Substitutions in a minibinder against an EndoU-like nuclease domain

The target was a protein annotated as containing a Phage-Barnase-EndoU-ColicinE5/D-RelE like nuclease 4 domain. Its site lay mostly on β-strands, where hydrophobic and aromatic side chains sat among polar and charged ones. Nothing was tested experimentally; all structures and effects on binding came from a model.

Target sequence: MNNIKKYKKGLLFFEANFLDKIISFEYEDANSATKIVGIQFKKQHFAHLCGIKYKFGAKKFFDDLKNGNVATKNIIYNDRKDLVNAKADCMDCLATILKPGVRVCESGKFAHLEFDAALRTGRDILALAVKYQDNGFFVCNSLLNLKIFKDNQGQIKKSFQVTSVYSFDKKTRTKNIIF

Starting binder, 94 residues: MVKIKKLKINLEEVNAIVILESEKKKKEYKVVIPLVPGSDAGLRINLGGKPSPSTEKAIQEYIEKVRKFPVLEEMIEVAKEFIKELKKVLEEEE

At the start, binder Val14, Pro34 and Val36 covered a patch formed by target Ile22, Phe137 and Phe168. A script chose the substitutions, all in the binder, and each variant was built on and compared with the current lead, the best design up to that point.

The first variant was Ser39→Gly, in a binder loop where the serine had packed against and hydrogen-bonded to target Tyr166. As a result, predicted affinity increased, and this became the current lead. The binder shifted: Gly39 formed a backbone hydrogen bond with target Gly136, while binder Pro37 left target Phe168 for Ile36 and bonded through its backbone to target Ser24. Removing the hydroxyl probably freed the loop to settle into a better position.

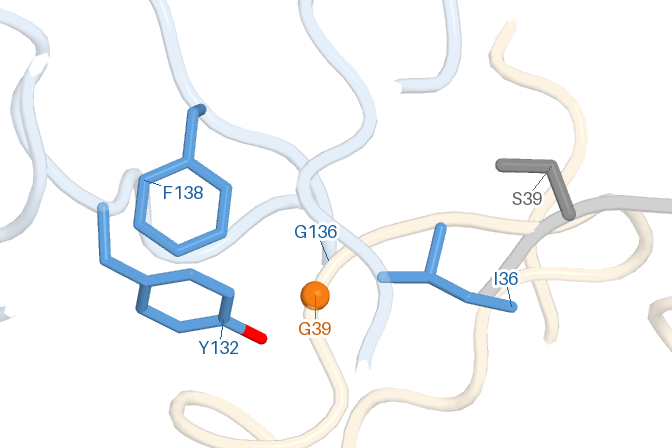
Ser39→Gly near target Ile36, Tyr132, Gly136 and Phe138, with the old binder laid onto the new pose, the old side chain gray, the new one orange and target residues blue. Each close-up shows one of several predicted models, with close polar atoms joined by dashes; some don't hold up in repeat predictions, and the text doesn't count them.

Val66→Ile + Leu72→Tyr changed a helix residue with no steady target contact and a loop residue resting on target Arg173. With this pair, modelled engagement was enhanced, and both were carried forward. Tyr72 reached target Phe168 as well as Arg173, whereas Ile66 only grazed target Lys175. The aromatic ring plausibly covered more hydrophobic surface, though neither substitution was tried alone.

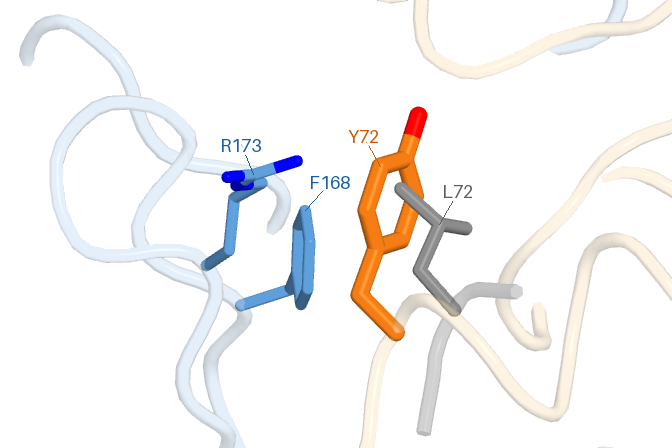
Leu72→Tyr with target Phe168 and Arg173.

In Glu13→Leu + Val36→Ala, the glutamate had made a salt bridge to target Lys42 and a hydrogen bond to Asn135, and the valine had lain against target Ile22, Phe137 and Phe168. So edited, the binder was predicted to bind less strongly. Leu13 offered only a backbone hydrogen bond to target Gln40, and Ala36 kept only Phe168. Lost polar pairing, lost packing or both could have been responsible.

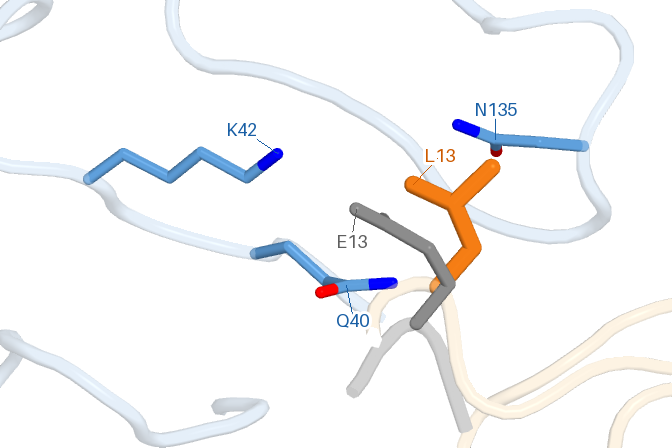
Glu13→Leu with target Gln40, Lys42 and Asn135.

Glu13→Asp + Glu73→Lys shortened the partner of target Lys42 and Asn135 and reversed a loop charge that had no steady contact. For predicted binding, the pair was about neutral and was not kept. Asp13 merely brushed target Gln40, Lys42 and Phe137, and Lys73 stayed clear. The salt bridge therefore seemed dispensable, at least with an acid still nearby.

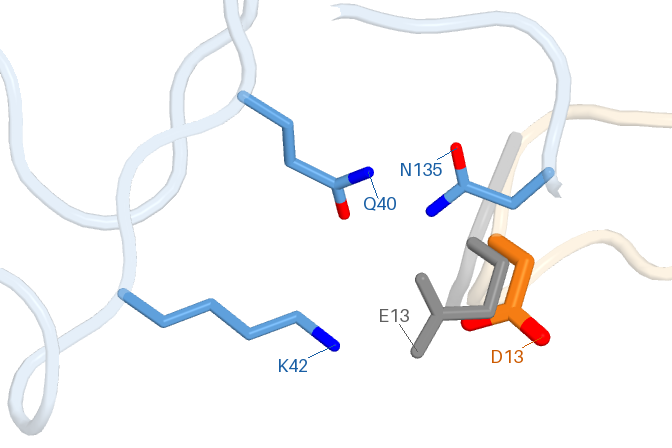
Glu13→Asp with target Gln40, Lys42 and Asn135.

Val36→Ala + Arg67→Lys altered the valine on the hydrophobic patch and a helix arginine that lay against target Ile36 and formed a salt bridge with Glu26. The binder bearing both was expected to stick worse than the current lead. Of the target's patch, Ala36 touched only Phe137, and Lys67 kept Ile36 but lost Glu26. Both side chains may simply have been too short.

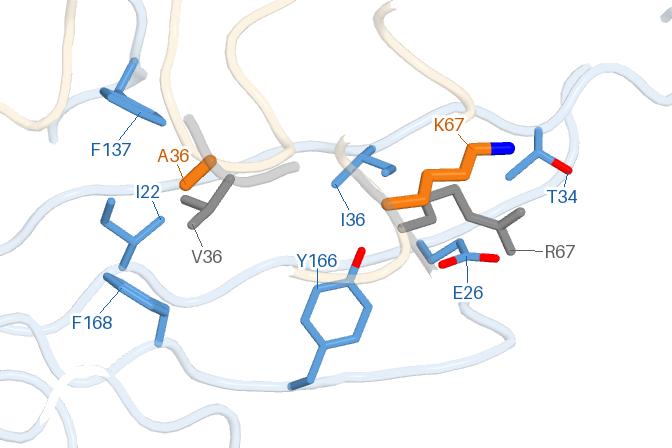
Val36→Ala + Arg67→Lys with target Ile22, Glu26, Thr34, Ile36, Phe137, Tyr166 and Phe168.

Leu35→Phe + Arg67→Leu replaced a loop leucine without a steady contact and the arginine paired with target Glu26. As a result, computed affinity decreased sharply. Phe35 found no lasting partner, while Leu67 abandoned target Glu26 and Ile36 for Tyr166 and a backbone hydrogen bond to Lys175. Losing the charge pair was a likely cost, although the phenylalanine could have disturbed its own loop.

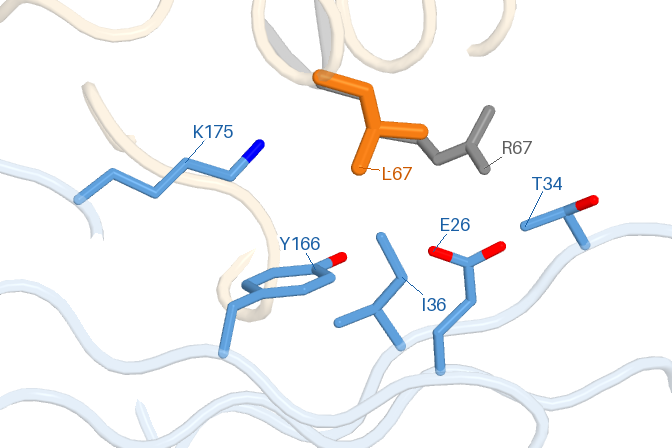
Arg67→Leu with target Glu26, Thr34, Ile36, Tyr166 and Lys175.

Val36→Ile + Gly39→Ala added a carbon to the valine on the patch and to the glycine, which by then lightly touched target Gly136 and Phe137. Predicted engagement was preserved, and the current lead stayed. Ile36 met the same residues as valine, and Ala39 packed against target Tyr132, Phe137 and Phe138 with a backbone hydrogen bond to Gly136. Both positions apparently had a little spare room, though other contacts faded, including binder Glu13's bond to target Asn135.

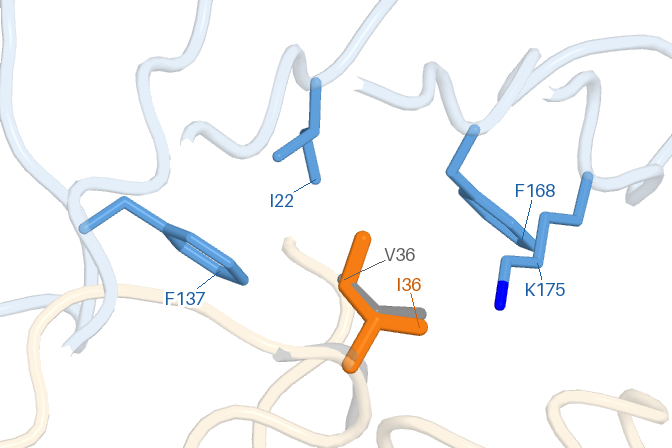
Val36→Ile with target Ile22, Phe137, Phe168 and Lys175.

Leu11→Tyr + Glu73→Leu involved two binder loop residues, the first just reaching target Arg173 and the second lacking a steady contact. The edited binder was predicted to bind about as strongly and was not adopted. Tyr11 packed against Arg173, and binder Glu12 gained a salt bridge to target Lys170. These contacts at the edge of the site seemed to add little.

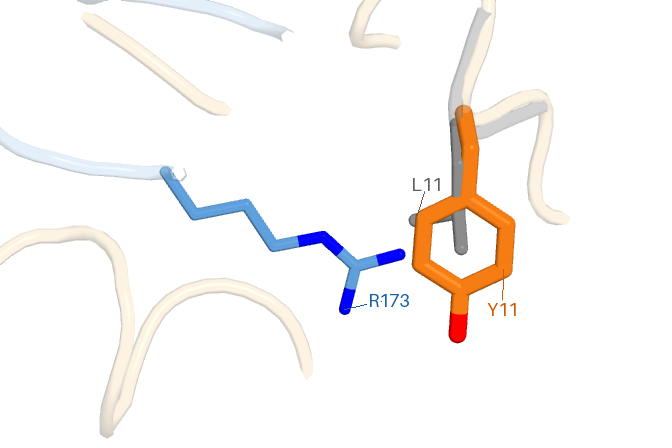
Leu11→Tyr with target Arg173.

Gly39→Ser restored the original residue where glycine had skimmed target Gly136 and Phe137. For modelled binding, this was strongly detrimental. The pose moved again, with Ser39 back on target Tyr166 and binder Pro37 losing target Ser24, Ile36 and Tyr166. Since alanine had been tolerated in a pair, the hydroxyl, through its bulk or polarity, was the likely cause.

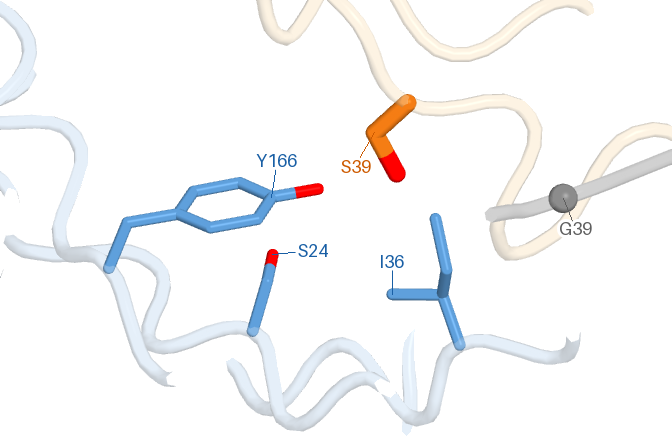
Gly39→Ser with target Ser24, Ile36 and Tyr166, the old binder laid onto the new pose.

Pro34→Trp + Ile63→Val changed a strand proline seated on target Phe137 and a helix residue in faint contact with target Ile36. The binder bearing them was predicted to stick far worse than the current lead. No reliable pose emerged, so new contacts could not be read. Tryptophan may have been too bulky for the proline's place, but that remained a guess.

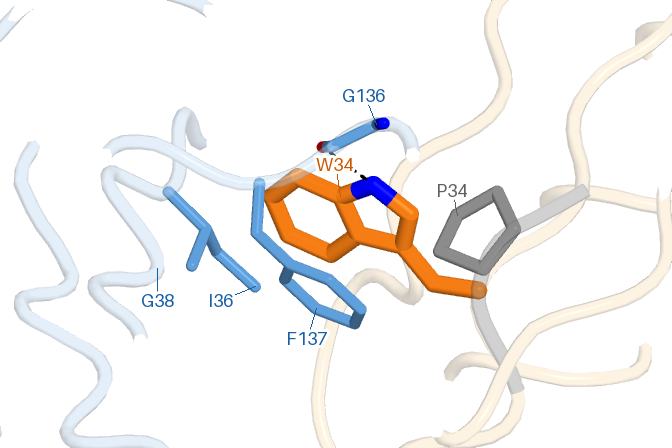
Pro34→Trp with target Ile36, Gly38, Gly136 and Phe137.

Arg67→Tyr + Tyr72→Ile replaced the partner of target Glu26 and Ile36 and the ring on target Phe168 and Arg173. As a result, predicted affinity decreased. Ile72 retained both neighbours, but Tyr67 kept only Ile36, a contact that binder Pro37 lost. Every replacement of Arg67 had broken the Glu26 salt bridge and fared worse, which suggested that it mattered, though each came with a second substitution.

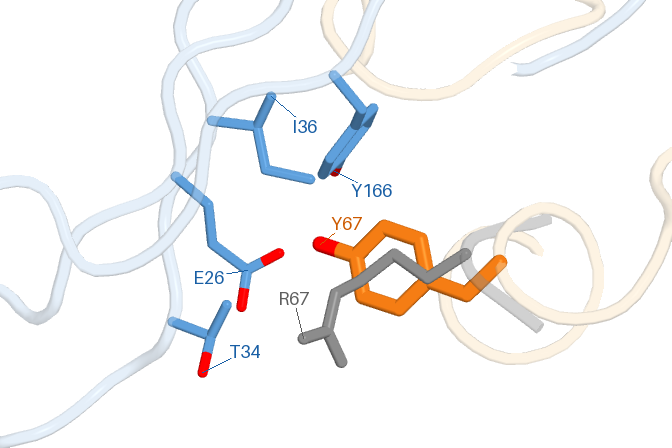
Arg67→Tyr with target Glu26, Thr34, Ile36 and Tyr166.

Val32→Leu + Ala41→Val enlarged a strand residue on target Asn135 and a helix residue that grazed target Phe138. Computed engagement was preserved, and neither was kept. Leu32 spread across target Asp134, Asn135 and Gly136, and Val41 just reached target Tyr132. Extra hydrocarbon on this polar loop presumably earned little, and binder Glu13 lost its hydrogen bond to Asn135.

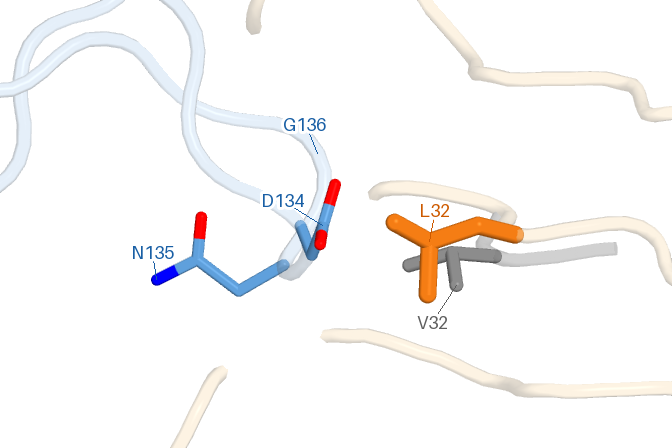
Val32→Leu with target Asp134, Asn135 and Gly136.

Glu13→His + Glu73→Trp exchanged the partner of target Lys42 and Asn135, along with the loop glutamate that had no steady contact. This binder was predicted to bind less strongly. His13 only rested against Asn135, and Trp73 did not engage the target. Set beside the tolerated aspartate, this hinted that negative charge near Lys42 helped, although the tryptophan could also have contributed.

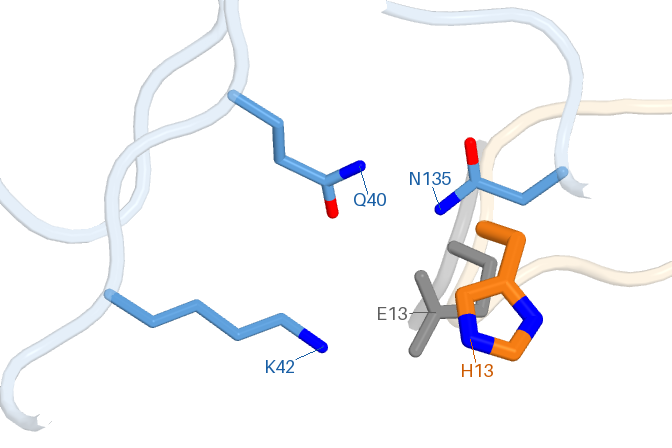
Glu13→His with target Gln40, Lys42 and Asn135.

Ala41→Glu + Gln60→His changed two helix residues, the alanine slightly touching target Phe138 and the glutamine making no steady contact. For predicted binding, the pair was beneficial, and it became the current lead. Glu41 only brushed target Tyr132, and His60 stayed off the target. Binder Val14 gained target Phe137 and binder Pro34 gained target Gly136, but both had done so in neutral variants too, so the contacts did not explain the improvement.

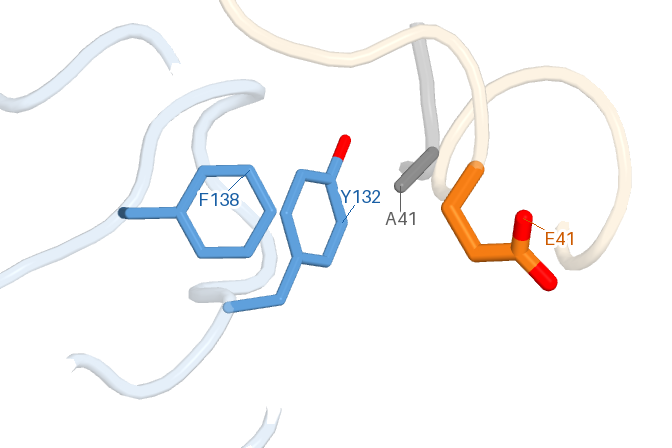
Ala41→Glu with target Tyr132 and Phe138.

Gly38→Ser added a side chain to a binder loop residue whose backbone hydrogen-bonded to that of the target's own Gly38. The binder bearing it was expected to stick worse than the current lead. Ser38 bonded to the backbone of target Gly136 and packed against Phe137, but the original backbone pairing disappeared. That close approach probably depended on glycine's small size or flexibility.

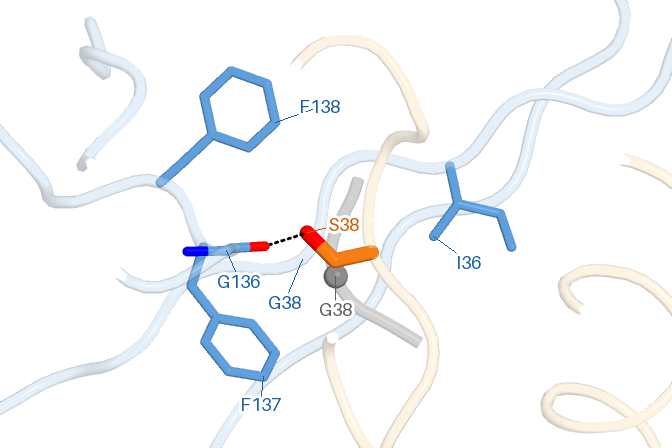
Gly38→Ser with target Ile36, Gly38, Gly136, Phe137 and Phe138.

Pro37→Val replaced the loop proline that lay against target Ile36 and Tyr166 and made a backbone hydrogen bond to Ser24. As a result, predicted affinity fell steeply. Val37 kept all of these, and only binder Pro34's contact with target Gly136 was lost, so the contacts hardly accounted for the drop. The proline ring may have held the loop in its binding shape.

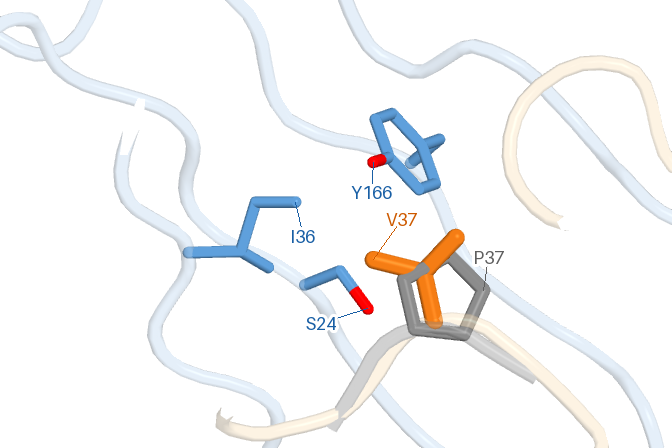
Pro37→Val with target Ser24, Ile36 and Tyr166.

The best design overall carried Ser39→Gly + Ala41→Glu + Gln60→His + Val66→Ile + Leu72→Tyr. It was predicted to bind far better than the start, and its interface was modelled with confidence.

Final binder: MVKIKKLKINLEEVNAIVILESEKKKKEYKVVIPLVPGGDEGLRINLGGKPSPSTEKAIHEYIEKIRKFPVYEEMIEVAKEFIKELKKVLEEEE

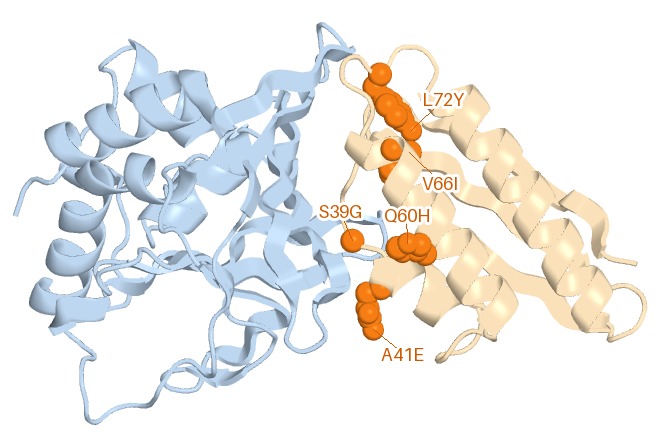
The final complex, with the target pale blue, the binder pale orange and side chains that differ from the start as orange spheres.

For this target, the predictions favored a closely fitted binder loop over the strands. Binder Val14, Pro34 and Val36 covered target Ile22, Phe137 and Phe168, with valine or isoleucine suiting position 36. The clearest preferences, from single substitutions, were for Pro37 against target Ile36 and Tyr166 and for Gly38 and Gly39, whose backbones paired with target Gly38 and Gly136. Paired substitutions pointed less firmly to arginine at binder position 67 for target Glu26, an acid at 13 near target Lys42, and tyrosine at 72 on target Phe168. The predictions argued against serine at binder positions 38 or 39 and valine at 37, and probably against alanine at 36 or a bulky ring at 34.